Mutating a minibinder against ChbR

The starting design is a 71-residue minibinder that lays two helices across the strands of its target, the DNA-binding transcriptional regulator ChbR from Enterobacteriaceae. All structures and outcomes here come from computed predictions, and none has been measured.

Target sequence: MMTTEISTAREQQLFNGKNFHVVIYNKTESVSGLHQHDYYELTVVLTGRYYQEINGKRVLLERGDFVFIPMGSHHQSFYEFGATRILNVGISRRFFEKHYLPLLPFGLVA

Starting binder: LRERYPSPLTGIAYTASQIIALSKFVLKMQLGMANDPENISEEGREKMLEGYREYKEIVDEFERELEEAAA

A model of the two together, with the target as the first chain:
Amino acid sequence: MMTTEISTAREQQLFNGKNFHVVIYNKTESVSGLHQHDYYELTVVLTGRYYQEINGKRVLLERGDFVFIPMGSHHQSFYEFGATRILNVGISRRFFEKHYLPLLPFGLVA
Amino acid sequence: LRERYPSPLTGIAYTASQIIALSKFVLKMQLGMANDPENISEEGREKMLEGYREYKEIVDEFERELEEAAA
Repeated sequence: MMTTEISTAREQQLFNGKNFHVVIYNKTESVSGLHQHDYYELTVVLTGRYYQEINGKRVLLERGDFVFIPMGSHHQSFYEFGATRILNVGISRRFFEKHYLPLLPFGLVA
Repeated sequence: LRERYPSPLTGIAYTASQIIALSKFVLKMQLGMANDPENISEEGREKMLEGYREYKEIVDEFERELEEAAA
């Protein structure tokens, strides 16, 4: 019997005492591991395009798209089209729920 | 042009104007976060502003194209 393990990214390990964790990724053709996190995530595509699987649903994200990924959502990225540039913003659970909670209905726009 | 763009994740259909408004809200969030030093590191602020400038160009380009199509 095979079990699927999902890694968990923790804000305590990434945020260094801040409520926001900001990274710009410049990905080449690759696949991320399947994971979730205990914080909220905003992803903005600056260049290129890629597929993301969010809770089993596959979506194409292209230049100009953004997506909010709630904490606990299982997701995996497939950078199948080569060079992809992404702004990735982690927002602590506490801060997001206090200030941005009405954004939870967002999944994908543009 | 069609004014509605369905989201593949939610099925919610958005007009081009709604998409622009949502994108501008994201830009506003980026600036707000960048100007909040208690909550963002200096390195994070620099990355946020870099992403803001690039995304703003994309949003401005989209908005201008829609204005020209409507003229």

The binder's first helix sets V26, M29 and M33 on a hydrophobic surface that includes target F20, F66, F68 and Y100. The following loop hydrogen-bonds to target K18, N19 and F20, and the second helix covers target V22, I24 and L46, with salt bridges to target R63 and R85. Each round mutates the parent, meaning the best binder so far.

What does Y14M do to a loop tyrosine that only grazes target F106 and L108? The modelled interaction gets stronger, and this design becomes the parent. The methionine has no steady partner, but binder L9 now meets target V67, and binder L22 meets target P105. Removing the bulky ring may let the surrounding chain settle closer.

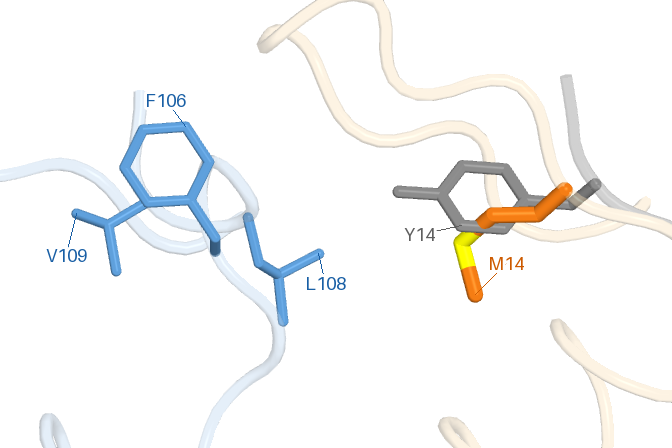
Y14M near target F106, L108 and V109, with the old side chain gray, the new one orange and target residues blue. Only one of the repeated predictions is pictured each time, with dashes for its possible hydrogen bonds; the text counts only contacts that most of the models share.

How does I12H fare, where the loop isoleucine brushes target F106 and L108? It is expected to reduce affinity and is dropped. Histidine finds no lasting contact. Binder R4 gains a salt bridge to target E62, but the previous round's new packing disappears, as does that of binder M29 on target F68. A polar ring may sit poorly beside this hydrophobic patch.

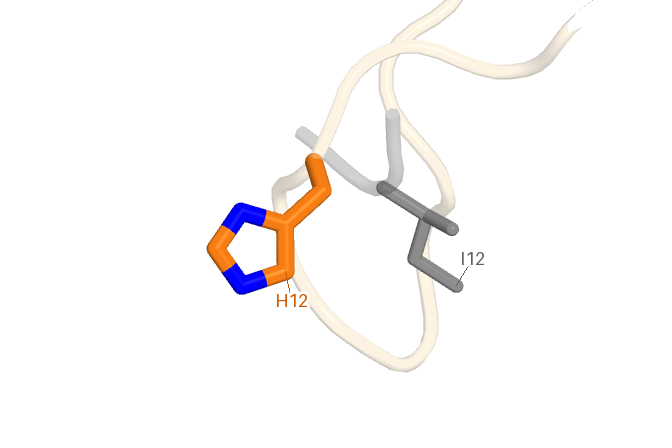
I12H, with the parent overlaid on the new pose and no target residue near enough to draw.

What follows from F25L, at a first-helix ring resting on target L103 and L104? Predicted affinity rises, and the mutation joins Y14M in the parent. Leucine only skims those residues, and binder N39 leaves target F95, while binder P6 reaches target G64 and binder S7 gains a backbone hydrogen bond to target D65. The smaller side chain perhaps lets the N-terminal loop seat better.

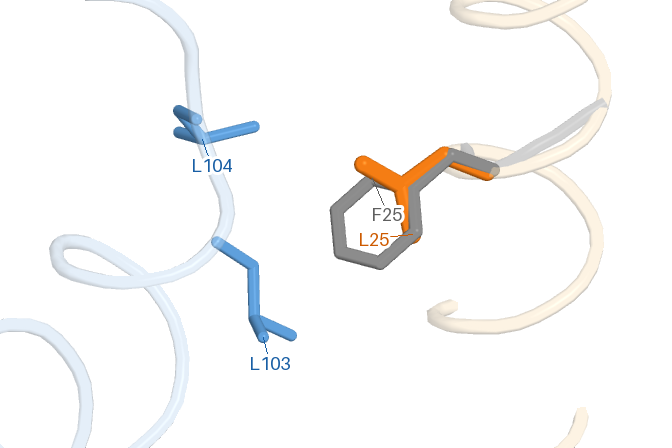
F25L beside target L103 and L104.

Does Q30M matter, given that this first-helix glutamine hardly reaches target L87? The modelled interaction stays about the same, so the parent stands. Methionine does pack against target L87, and binder S7 against target L108, but binder P6, S7 and P8 lose their links to target G64, D65 and L108. The gains and losses may cancel.

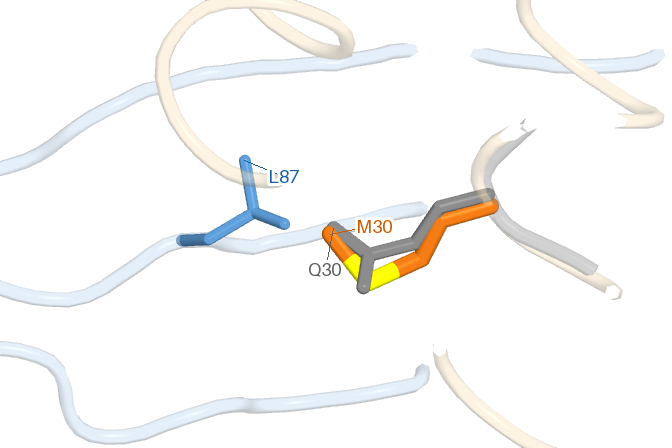
Q30M beside target L87.

What about I40H, in the loop between the helices, where isoleucine lies against target F20 and V22? The modelled interaction gets far weaker, and isoleucine stays. Histidine holds no steady contact, and the binder adopts a different pose. The branched hydrocarbon probably anchors the loop on a nonpolar spot that suits a polar ring badly.

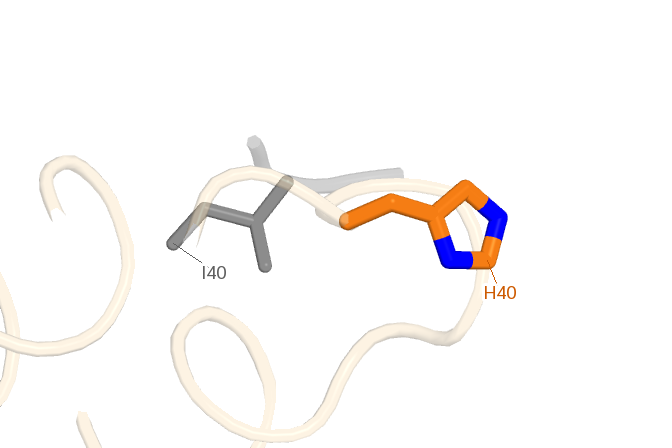
I40H, with the parent overlaid on the new pose and no target residue within drawing range.

How does F62M affect the second helix, whose phenylalanine lightly touches target R63 and G64? Expected affinity is little changed, and the mutation is not kept. Methionine has no stable partner. Binder R4 hydrogen-bonds to the backbone of target R63, I58 meets target G64, and P6 moves from target G64 to F66, while binder S7 and P8 lose contacts. It looks like an even trade.

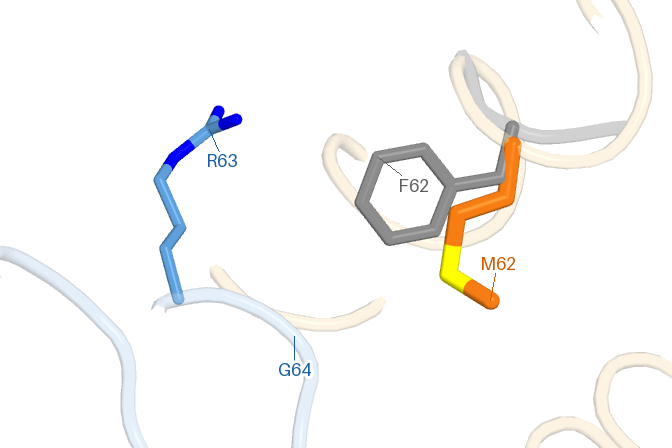
F62M beside target R63 and G64.

What happens with L9P, at a loop leucine that now leans on target A110? Predicted binding holds about level, leaving the parent in place. Proline rests on target V67 instead, so one hydrophobic contact apparently substitutes for another.

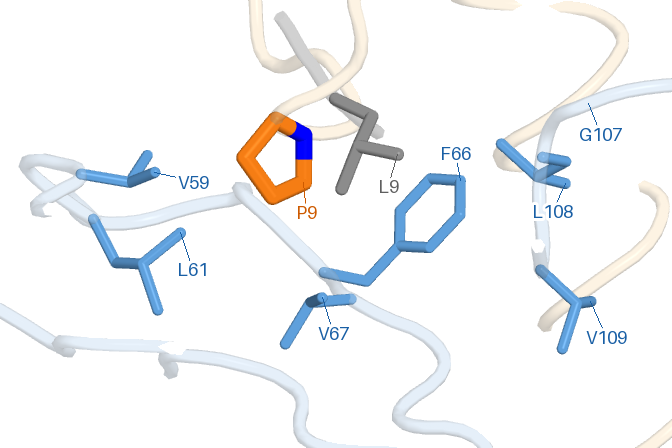
L9P among target V59, L61, F66, V67 and L108.

And Y5F, which takes the hydroxyl from a loop tyrosine at the fringe of target D65? It makes no real difference to the modelled interaction and is set aside. Phenylalanine forms no lasting contact, suggesting that the hydroxyl contributes little.

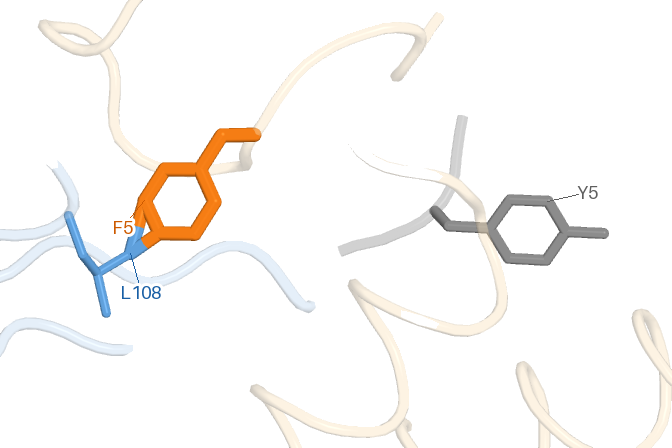
Y5F near target L108, with the parent overlaid on the new pose.

What does I12G do, now that the isoleucine lies on target G107 and L108? Affinity is expected to stay much the same, and the parent is retained. Glycine gives up those contacts, so they seem dispensable. The earlier cost of histidine therefore probably comes from what it adds, more than from losing isoleucine.

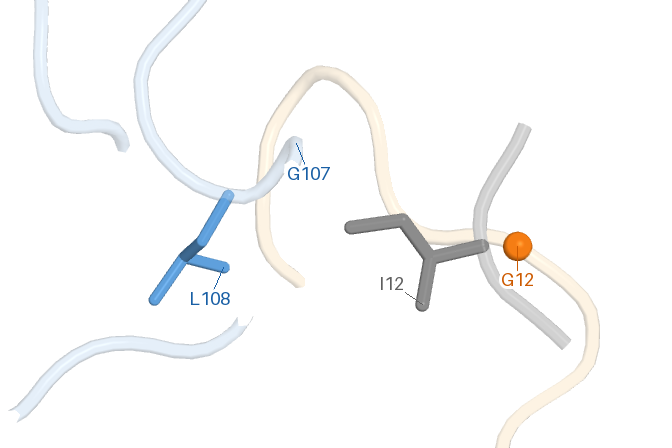
I12G beside target G107 and L108.

How does the first helix take M29V, where methionine reaches target F68 and Y100? Predicted affinity falls sharply, so methionine remains. Valine touches target F20 instead, the pose shifts, and binder P6, S7 and P8 lose contacts. A short, beta-branched residue likely cannot span the distance to the original aromatic partners, and it is also less suited to a helix.

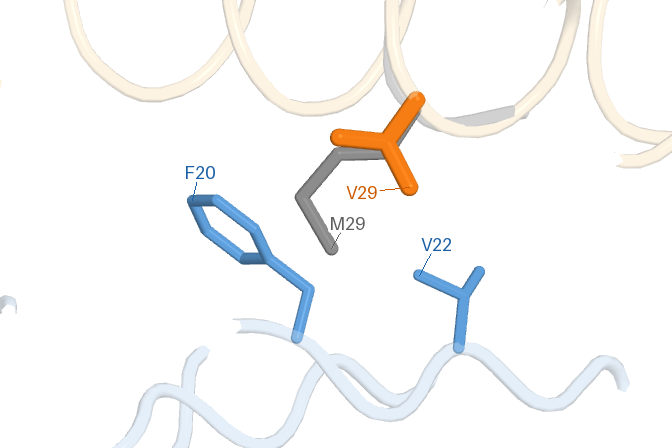
M29V near target F20 and V22, with the parent overlaid on the new pose.

What comes of S7A, at a loop serine with a backbone hydrogen bond to target D65? The modelled interaction is about as strong as before, and the parent carries on. That bond disappears and binder P6 leaves target G64, while binder L9 picks up target K57. This loop seems able to exchange contacts cheaply.

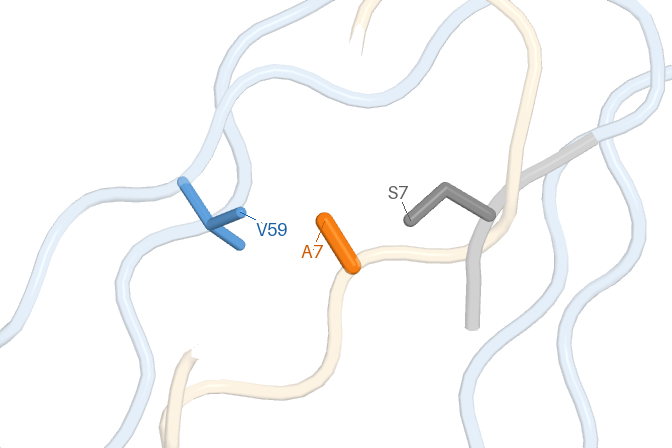
S7A near target V59, with the parent overlaid on the new pose.

Does length matter in E54D, where a second-helix glutamate lies on target L46 and pairs with target R85? Computed affinity scarcely moves, and glutamate is kept. Aspartate preserves the packing and the salt bridge, though binder L9 leaves target A110 and binder K47 leaves target V22. Either acid appears long enough to reach the arginine.

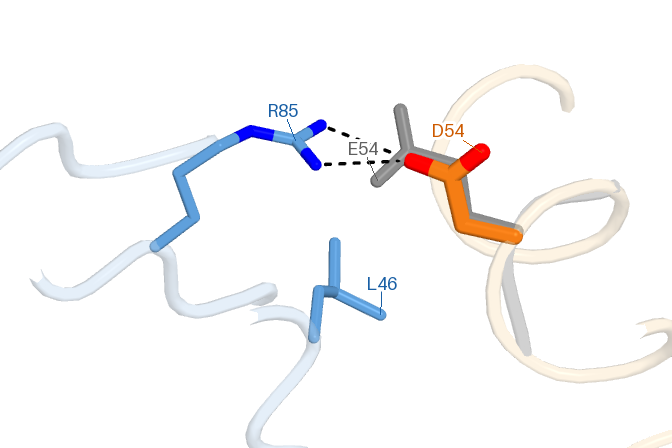
E54D beside target L46 and R85.

What does S41T bring to a loop position just brushing target K18? The round ends in a near tie for predicted binding, with no change of parent. Threonine presses against the lysine, but binder P37 loses its backbone hydrogen bond to that same residue, which may offset the gain.

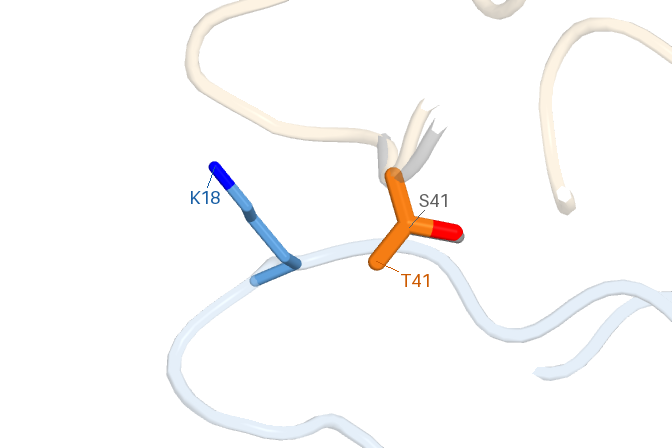
S41T beside target K18.

How about P8T, at a loop proline sitting on target F66 and L108? The modelled interaction is essentially unchanged, so proline stays. Threonine keeps that packing and adds a hydrogen bond to the backbone of target F66, while binder P6 leaves target G64. The new bond may only repay the lost contact and the lost rigidity.

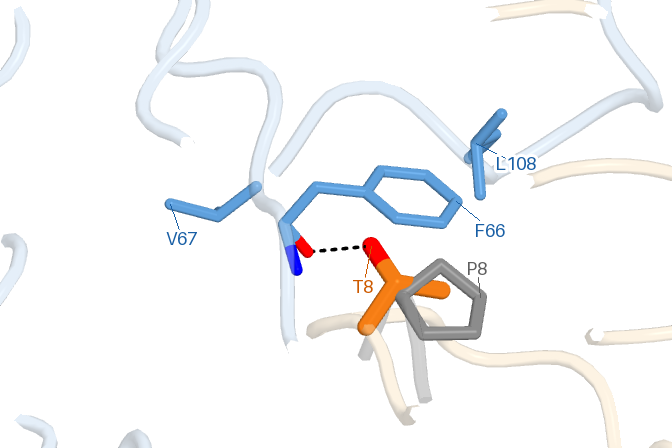
P8T beside target F66, V67 and L108.

What if L9F puts a ring in place of the leucine touching target A110? Expected affinity is again similar, and the parent stands. Phenylalanine lies on target I54 and V59, and binder P8 loses target L108. With leucine, proline and phenylalanine faring alike, this region seems to offer interchangeable hydrophobic resting places.

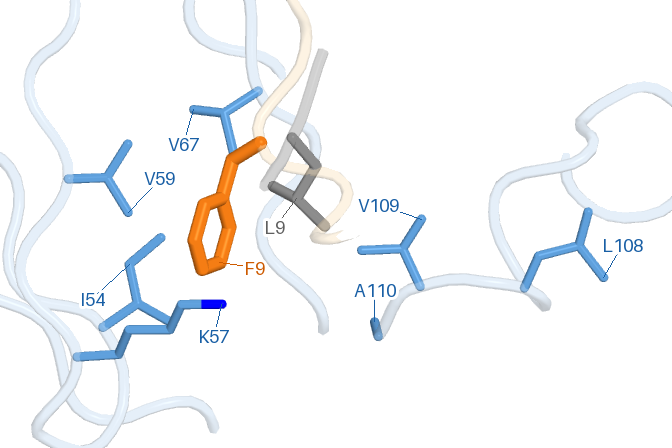
L9F among target I54, K57, V59, V67, L108 and A110.

What is the effect of M33F, where the first-helix methionine nestles among target F20, V89, I91 and Y100? It is expected to reduce affinity greatly and is discarded. Phenylalanine touches the same residues, and binder N39 regains target F95, so the contacts do not explain the loss. Possibly a rigid ring strains a pocket that flexible methionine fits.

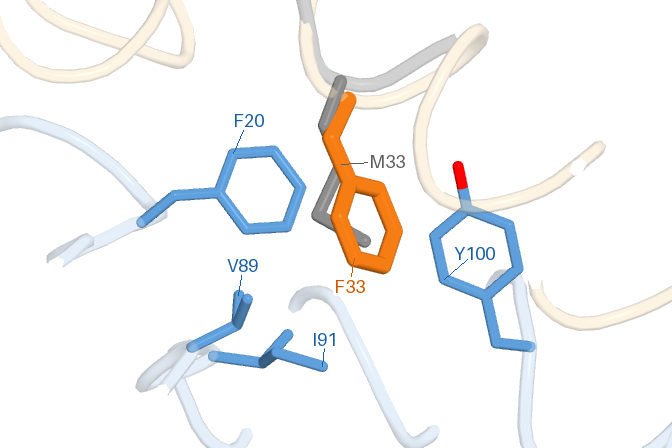
M33F among target F20, V89, I91 and Y100.

How does L25P play out, at a first-helix leucine only skimming target L103 and L104? The modelled interaction weakens, and leucine is retained. Proline has no steady partner, and the contacts won with F25L vanish, along with that of binder P8 on target L108, while binder N39 returns to target F95. Lacking a backbone amide hydrogen, proline probably disturbs the helix in a way leucine does not.

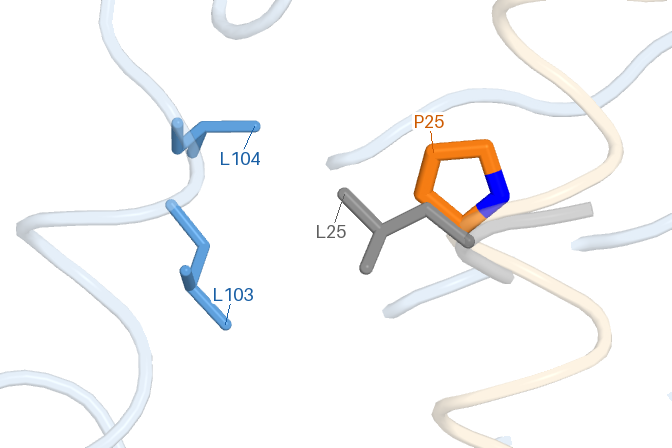
L25P beside target L103 and L104.

What does M48F do in the second helix, where methionine spans target V22 and V89? Predicted binding gets much weaker, so the parent is unchanged. The ring keeps target V22 but misses V89. Binder L9, M29 and M33 lose target A110, F68 and V89 respectively, although binder N39 regains target F95. The extra bulk may pry apart the neighboring packing.

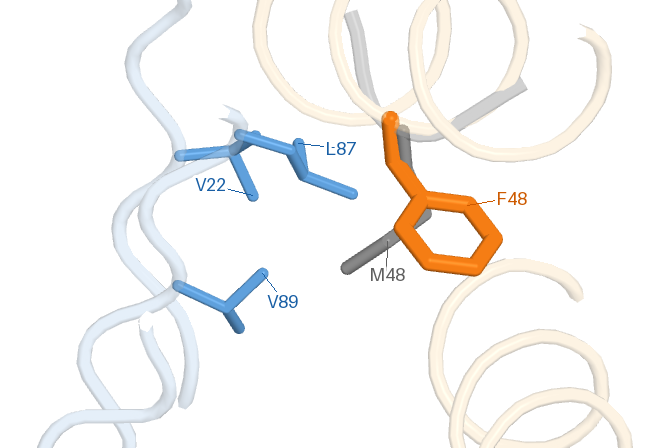
M48F beside target V22, L87 and V89.

What happens with P37A, at a loop proline whose backbone hydrogen-bonds to target K18? The modelled interaction becomes far weaker, and proline is kept. Alanine makes no stable contact, the pose shifts, and binder P6, S7 and P8 lose contacts. Since alanine has the same backbone carbonyl, proline's likely role is to hold the loop in shape.

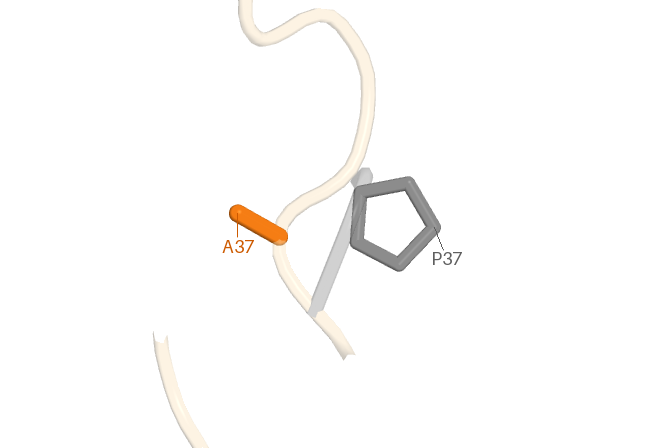
P37A, with the parent overlaid on the new pose and no target residue close enough to show.

The best design overall carries Y14M and F25L. Its interface is confidently modelled, and it is predicted to bind far more strongly than the starting design.

Final binder: LRERYPSPLTGIAMTASQIIALSKLVLKMQLGMANDPENISEEGREKMLEGYREYKEIVDEFERELEEAAA

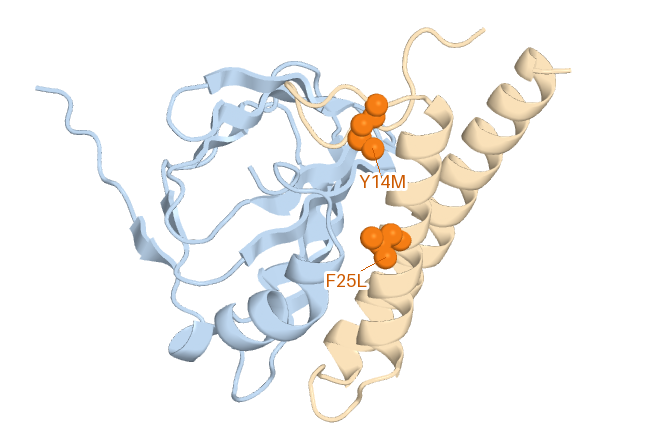
The final complex, with the target pale blue, the binder pale orange and the side chains from Y14M and F25L as orange spheres.

What, then, does ChbR want from a binder? The predictions favor flexible methionines at binder positions 29, 33 and 48, against the hydrophobic surface of target F20, V22, F68, V89, I91 and Y100. Between the helices they favor proline at 37 and nonpolar isoleucine at 40. At binder positions 14 and 25, methionine and leucine are preferred to the original aromatics, and either acid at 54 can pair with target R85. The hydrogen bonds of binder N39 and Y55 and the salt bridges of binder E50 and E61 appear in both the starting and final designs, but no mutation tests them.

The predictions argue against phenylalanine at binder position 33 or 48, valine at 29, alanine at 37, histidine at 12 or 40, and proline at 25. Binder positions 5, 7, 8, 9, 30, 41 and 62 tolerate the mutations tried, and an added contact there does not by itself raise predicted affinity.